# A helical minibinder against Armadillo repeat-containing protein 1

The target was Armadillo repeat-containing protein 1, modelled from this sequence: MNSSTSTMSEEPDALSVVNQLRDLAADPLNRRAIVQDQGCLPGLILFMDHPNPPVVHSALLALRYLAECRANREKMKGELGMMLSLQNVIQNLGEIYVKRLC

The 67-residue starting binder was: MEEEEEEEEEEDEELRELLEEMLRALERLKREIEKRGGGSSGGLFYMLLPLIEALIEIVEFMLEDKD

This is the structural model for those sequences.
């Protein structure tokens, strides 16, 4: 029941998980089910803060696909952490750009 | 519990203002990168453009749910 026991081999990494979500979200038929799942949207929001840029990119593509579905938009706007993580990504991109100028 | 609906409307106004601010920042950043991307160092900034464009589309969809 508690999972504090030994398990430490062959865990999926963040890039593999988020790429799978991106591919599922690309199919319009899956979009409502993905947002209705209790873990997918929170996971994508968390991936936006990931230090590996390909993970962030795939998370944004997945969210962009999900947002095409009008029925998903209210839930996405209200999801805990969505706006904060969007702000953080935008700020990070601006900082990367400014830093490269100097 | 009808009072909770009024609080959601105030949050929607704050959300809209925040989303509009995000969109302005993203569009400014995109313009600056596109100016540089037209030159010999364009490859360095092409990695940023897909992220910015995805963010713009997300924000535009969230602003545009009134139809």
């Amino acid at each position: 029941m508690n999972s504090s026991t030994s398990t430490m081999s062959e865990e999926p990494d963040a890039l593999s998980v988020v790429n799978q979500l991106r591919d599922l979200a690309a199919d319009p038929l899956n979009r409502r089910a993905i947002v209705q799942d209790q873990g997918c949207l929170p996971g994508l929001i968390l991936f936006m803060d990931h230090p590996n840029p390909p993970v962030v990119h795939s998370a944004l593509l997945a969210l962009r696909y999900l947002a095409e579905c009008r029925a998903n938009r209210e839930k996405m706007k209200g999801e805990l952490g969505m706006m904060l993580s969007l702000q953080n990504v935008i700020q990070n991109l601006g900082e990367i750009y400014v830093k490269r100028l100097c | 519990m009808e009072e909770e609906e009024e609080e959601e409307e105030e949050e929607d106004e704050e959300l809209r203002e925040l989303l509009e601010e995000m969109l302005r920042a993203l569009e400014r950043l995109k313009r600056e990168i596109e100016k540089r991307g037209g030159g010999s160092s364009g490859g360095l900034f092409y990695m940023l453009l897909p992220l910015i464009e995805a963010l713009i589309e997300i924000v535009e969809f969230m602003l545009e749910d009134k139809d």

All structures and binding outcomes here came from computation, not from experiment.

The binder laid two helices against a largely helical target surface. On helix 1, L15, L18, L19, M22 and L26 covered a strip formed by the target's M83, L86, Q87 and I90, while binder L29, E32, I33 and R36 gathered around target Y97. On helix 2, L51, A54, L55 and I58 surrounded target L60. Further along, binder F61 and M62 lay against the target's A67, M76 and M83, and binder E57 and D65 formed salt bridges with target R64 and K77.

Mutations always refer to the binder. Each variant was built on, and compared with, the template, meaning the best design up to that point.

## Helix 2 and the Y97 patch

Variant 1 combined L48->V, L55->W and F61->L. It was predicted to bind far more weakly and had no reliable docked structure. L55 had rested on target L60 and V89, where tryptophan may have been too bulky, though the three mutations could not be separated.

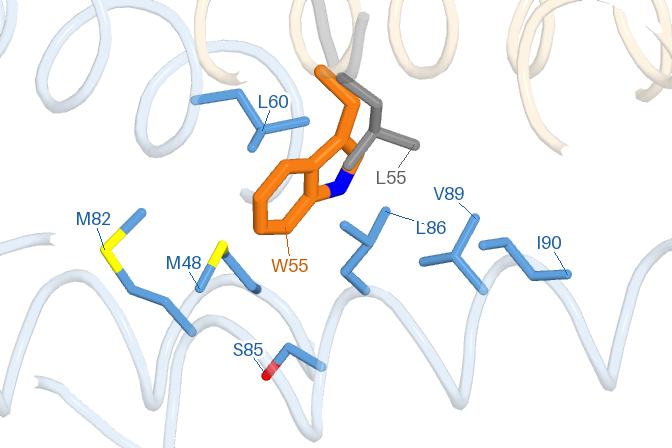
L55->W near target L60, L86 and V89, with the old side chain gray, the new one orange and target residues blue. Only one of the repeated predictions is pictured each time, with dashes for its possible hydrogen bonds; only those that persist from model to model count as bonds in the text.

R36->I, E57->L and M62->I together were predicted to impair binding. The first two removed a hydrogen bond to target Y97 and a salt bridge to target R64. Isoleucine at 62 also lost methionine's contacts with target M76, M82 and L86, suggesting that a short, branched side chain lacked the reach.

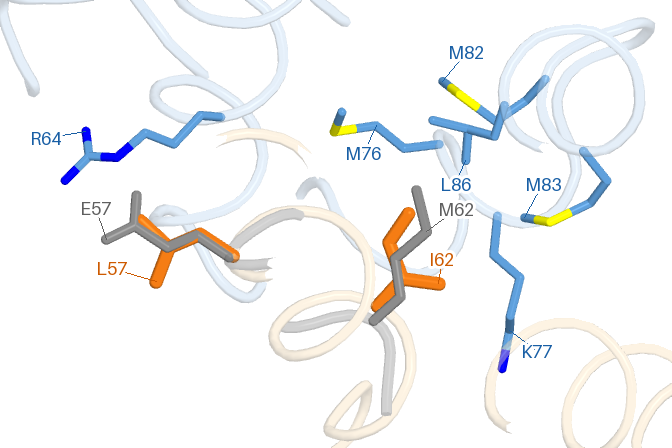
M62->I and E57->L with target R64, M76, K77 and M83.

With L26->F, F61->W and E64->D, predicted binding fell sharply, and no dependable pose emerged. Larger rings might have crowded target I90, which L26 had covered, or the A67, E68 and R73 surface beneath binder F61.

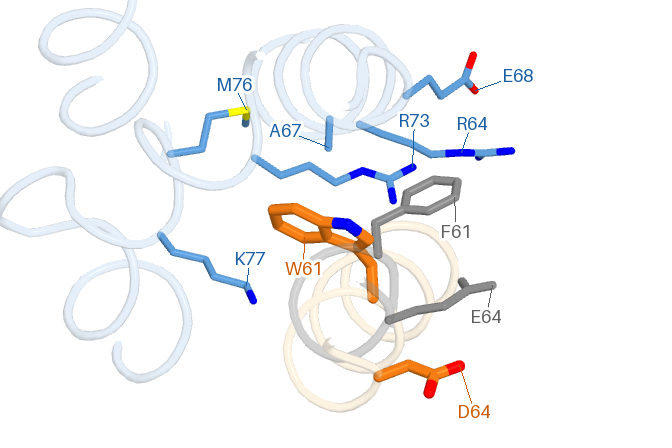
F61->W and E64->D beside target A67, E68 and R73.

Variant 4 carried L18->K, L29->Q and I52->V and was predicted to bind more weakly. K18 lost contact with target M83, and Q29 traded packing on target L93 and Y97 for a hydrogen bond to the I90 backbone. Polar groups probably covered these hydrophobic surfaces poorly. Position 52 only grazed the target either way.

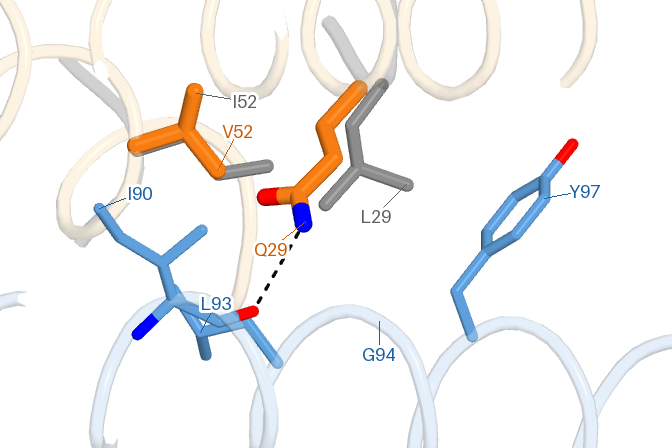
L29->Q and I52->V near target I90, L93 and Y97.

R36->Q, E57->Q and D65->E left predicted binding about the same. Q57 replaced the salt bridge to target R64 with a hydrogen bond. Q36 lost its hydrogen bond to target Y97, and E65 its salt bridge to target K77, so none of the original polar links appeared indispensable in this setting.

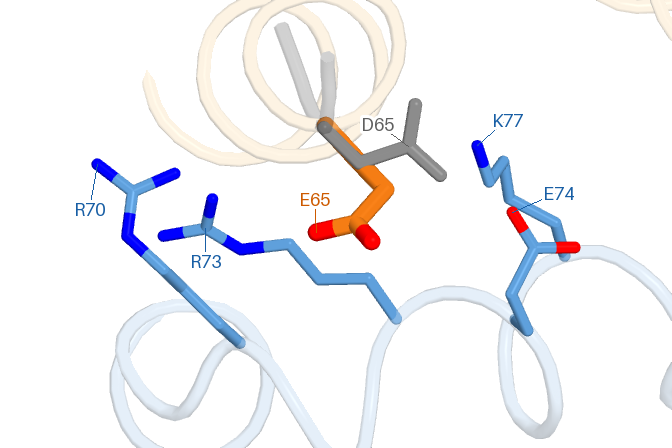
D65->E among target R70, R73, E74 and K77.

P50->K, I58->E and E64->Q were predicted to impair binding severely, leaving no trustworthy pose. I58 had nestled against target L60, L63 and R64, and burying a carboxylate beside those leucines would likely be costly.

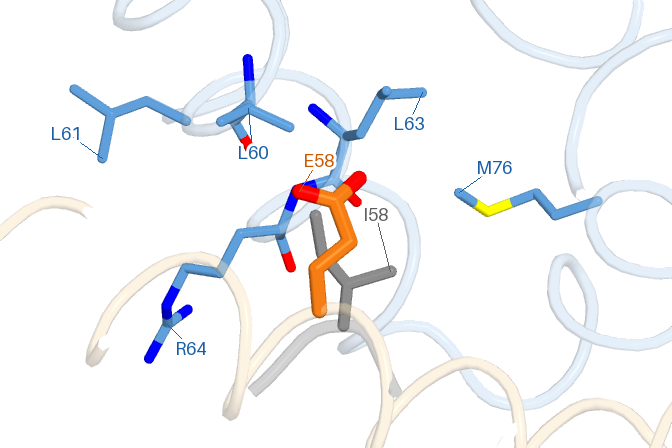
I58->E near target L60, L63 and R64, with the variant laid onto the earlier design's pose.

## The L60 patch and the basic rim

Variant 7, with A54->I, F61->L and K66->F, was predicted to bind more tightly and became the template. Where alanine had touched only target L60, I54 also reached L61 and R64. Binder L61 kept contact with target A67 and gained a backbone hydrogen bond to R73, while F66 newly leaned on target K77. Binder D65 added salt bridges to target R70 and R73. Fuller packing and better charge pairing may both have helped. F61->L had also been in variant 1, so it was unlikely to explain that loss alone.

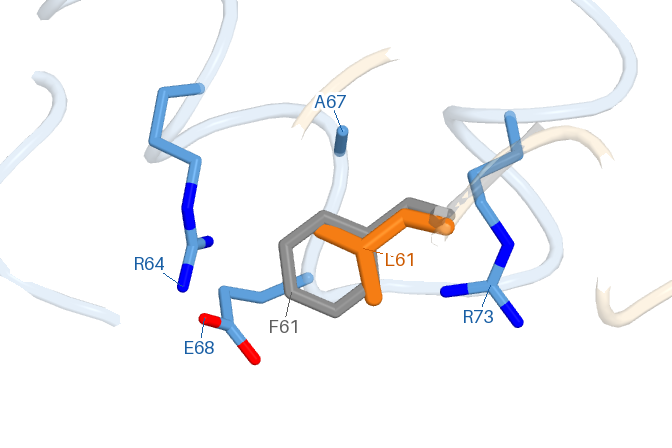
F61->L against target R64, A67, E68 and R73.

Y46->M, L48->I and M62->F made no appreciable difference to predicted binding. F62 kept the target's M76, K77 and M83 and exchanged L86 for A67, apparently an even trade. I48 shifted from target Y97 toward L93, and position 46 stayed off the interface.

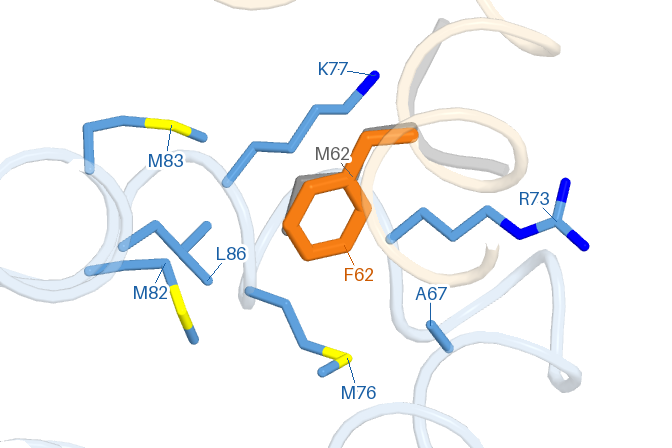
M62->F with target A67, M76, K77, M83 and L86.

Predicted binding also held steady with D12->R, L44->V and I52->V. R12 gained a salt bridge to target E74, while V44 lost target Y97 but kept R100. The tolerance of I52->V here pointed to the other two mutations in variant 4 as the cause of its decline.

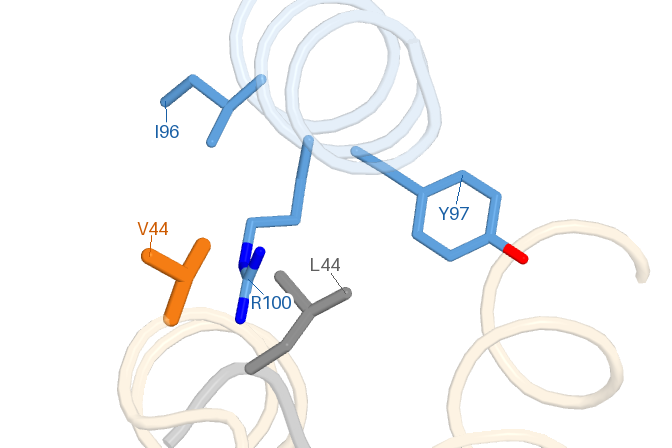
L44->V near target I96, Y97 and R100.

Variant 10 brought R16->K, L44->F and M62->F, and was predicted to bind about as well as the template. F44 lay on target I96 and R100, F62 repeated its earlier contacts, and position 16 made no lasting contact. Position 44 thus seemed to accept both small and large hydrophobic residues.

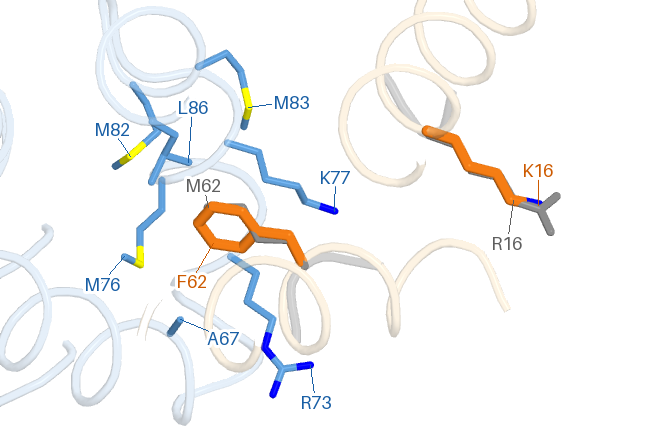
M62->F and R16->K, shown with target A67, M76, K77 and M83.

L18->F, E57->F and D65->E were predicted to weaken binding greatly. F18 kept leucine's partners, but F57 lost the salt bridge to target R64, and E65 paired only with target R73 where aspartate had also engaged R70 and K77. D65->E had been tolerated before that wider network formed, so it may have cost more here. The new rings could also have contributed.

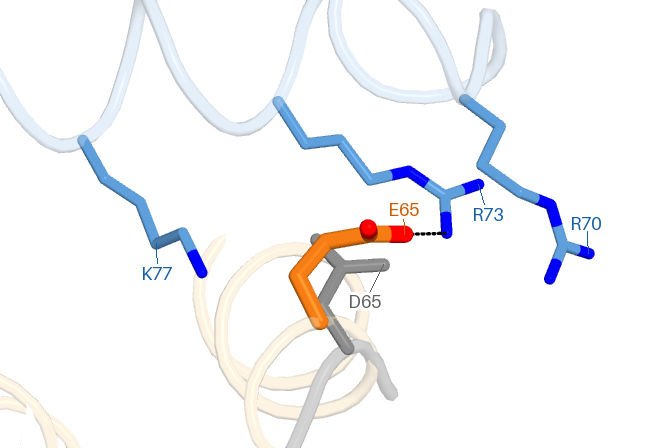
D65->E facing target R70, R73 and K77.

## The hydrophobic center and its flanks

Variant 12 had L19->M, L48->I and I54->Q and was predicted to bind more weakly. M19 added contact with target K77. Q54 hydrogen-bonded to target R64 but lost target L61, and binder E57 lost its salt bridge. Since L48->I had been tolerated, a polar group at the hydrophobic 54 site was a plausible cause.

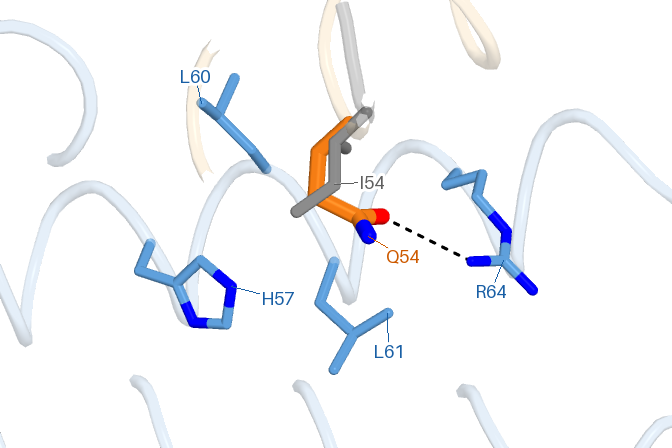
I54->Q beside target H57, L60, L61 and R64.

A large predicted loss of binding followed M22->F, E57->F and I58->W. F22 gave up target M83 and L86, F57 could not form the R64 salt bridge, and W58 left target L60 for M76, M82 and L86. Helix 1 also shed contacts at both ends, suggesting that the added bulk disturbed how the binder sat.

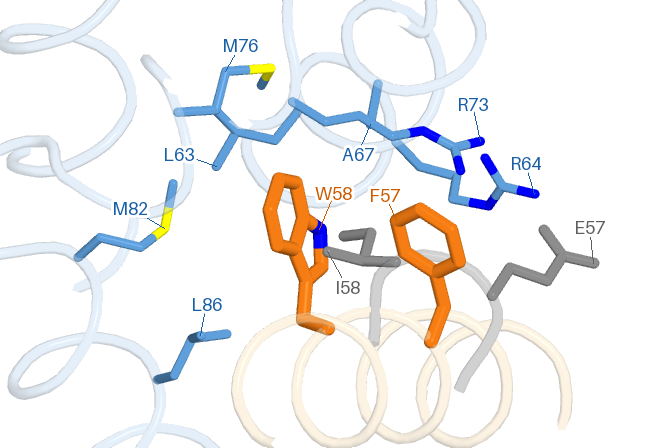
I58->W and E57->F with target L63, R64, A67, M76 and L86.

L18->Y, I52->L and L61->Q were predicted to impair binding markedly. Y18 retained target M83 and Q87, L52 settled on target L93, and Q61 kept the backbone hydrogen bond to target R73. Binder D65 lost its R73 salt bridge, but the contacts did not account for so large a drop.

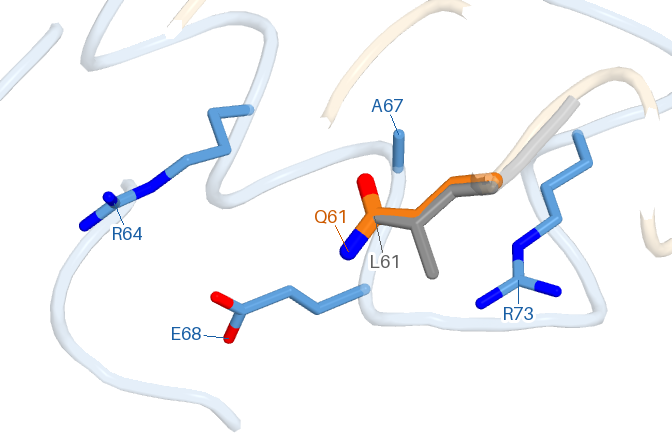
L61->Q near target R64, A67, E68 and R73.

Variant 15 joined L29->Y, L48->Q and I58->M, and its predicted binding was weaker. Y29 lost target Y97, Q48 withdrew from target I96 and Y97, and M58 moved from target L60 toward L86. Poorer cover of both hydrophobic patches was a likely explanation.

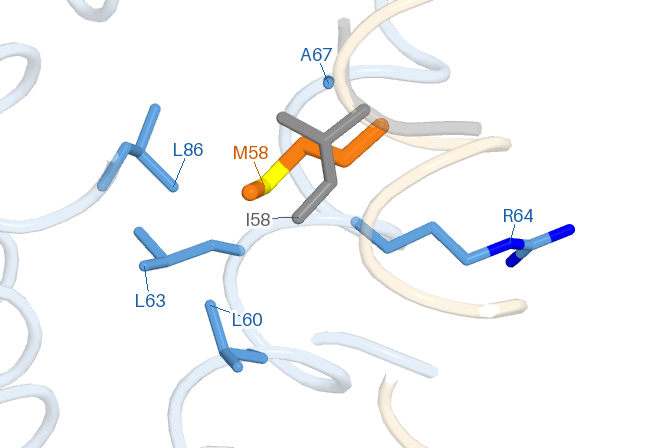
I58->M among target L60, L63, R64 and L86.

With L15->E, L26->K and L44->M, the binder was predicted to bind much more weakly. E15 lost target K77 despite its complementary charge, and neither K26 nor M44 held on to the target. Binder M22 and L29 lost contacts too, consistent with charged residues loosening the hydrophobic face of helix 1.

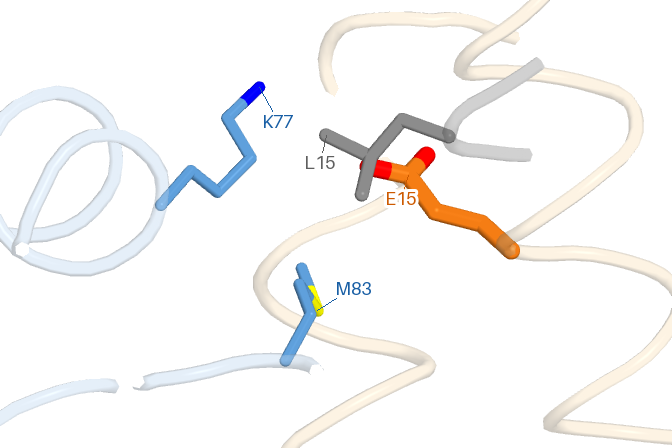
L15->E next to target K77 and M83.

## Around target H57 and L93

P50->S, E57->G and M62->F were predicted to improve binding, and this variant became the template. Unlike proline, S50 hydrogen-bonded to target H57, which binder I54 now touched as well. G57 gave up the salt bridge to target R64, and F62 packed as before. Because M62->F had twice appeared in neutral variants, the gain more likely involved position 50 or 57. Removing a proline from the helix may also have helped.

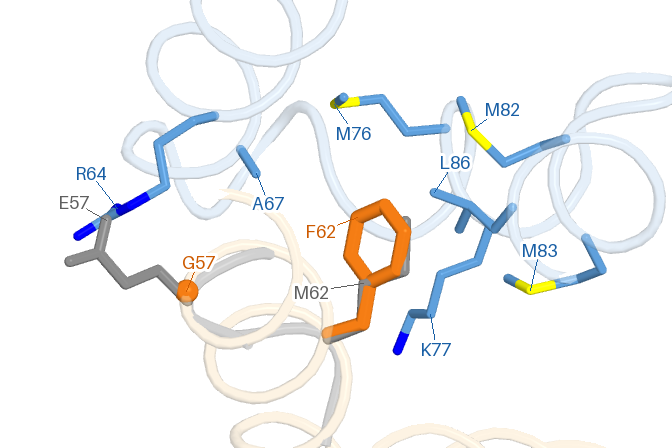
M62->F and E57->G with target R64, A67, M76, K77 and M83.

E11->A, G42->D and I52->V left predicted binding essentially unchanged. Positions 11 and 42 had no lasting target contact, and position 52 still only brushed target L93. Binder D65 lost its salt bridge to target R70 without evident cost.

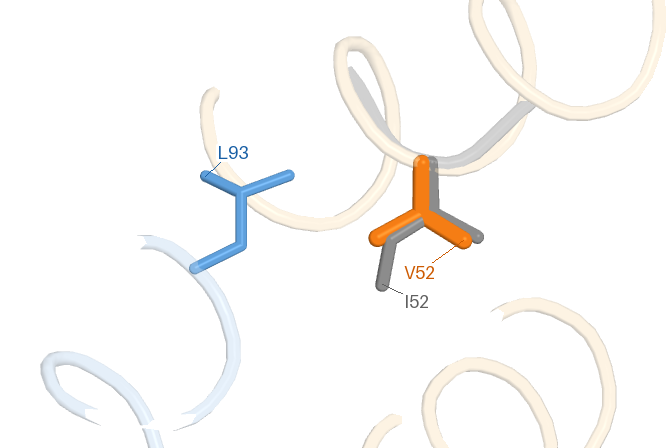
I52->V beside target L93.

Variant 19, with M1->D, I33->S and L51->A, was predicted to bind more weakly. Alanine was probably too short to replace L51 against target H57 and L93. S33 still touched target Y97, but binder R36 lost its hydrogen bond there. Position 1 stayed away from the target.

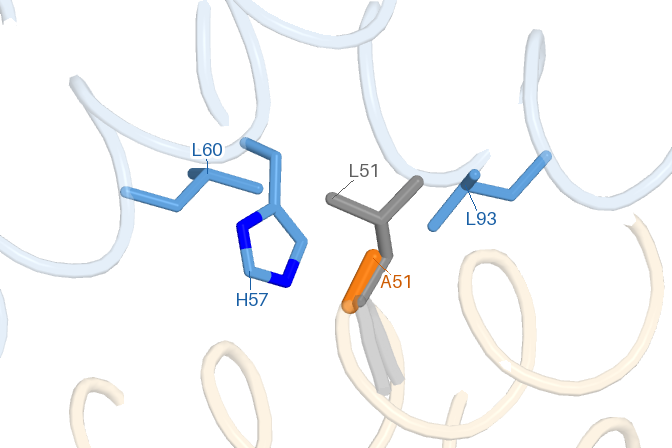
L51->A near target H57, L60 and L93.

## The final design

The best design was variant 17: MEEEEEEEEEEDEELRELLEEMLRALERLKREIEKRGGGSSGGLFYMLLSLIEILIGIVELFLEDFD

It carried A54->I, F61->L and K66->F from variant 7, plus P50->S, E57->G and M62->F, all on helix 2. It was predicted to bind far more tightly than the start, with a confidently modelled interface.

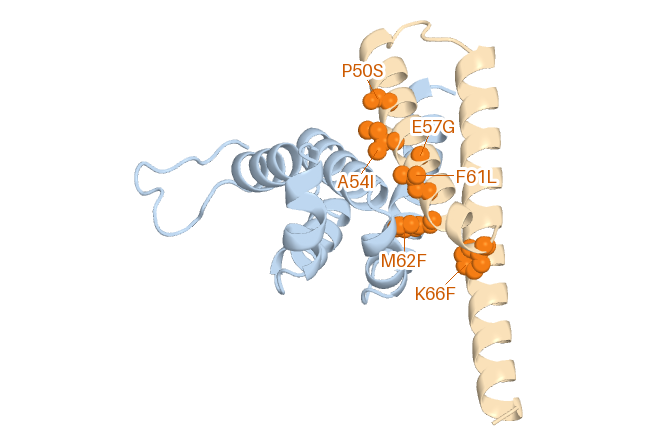
The final complex, with the target pale blue, the binder pale orange and side chains that differ from the start as orange spheres.

## What the target favors

The predictions favored continuous hydrophobic cover from moderately sized side chains, though mutations came in groups and individual roles remained inferences. On helix 1, binder L15, L18, M22, L26 and L29 covered the target strip from M83 to Y97. On helix 2, binder L51, I54, L55 and I58 covered the region around target H57, L60 and L93. Binder position 61 suited leucine, and 62 suited methionine or phenylalanine against target M76 and M83.

At the edges, the favored design placed serine at 50 against target H57, and acidic E64 and D65 against the target's basic R70, R73 and K77 rim. Binder position 57 did not need a salt bridge: glycine and glutamine were compatible with good predicted binding, whereas leucine and phenylalanine appeared only in weaker variants.

The predictions argued against charged or polar replacements on the hydrophobic faces, even when they gained a hydrogen bond. They also disfavored shrinking binder L51, adding aromatic rings at 18, 22, 26 or 29, and placing tryptophan at 55, 58 or 61.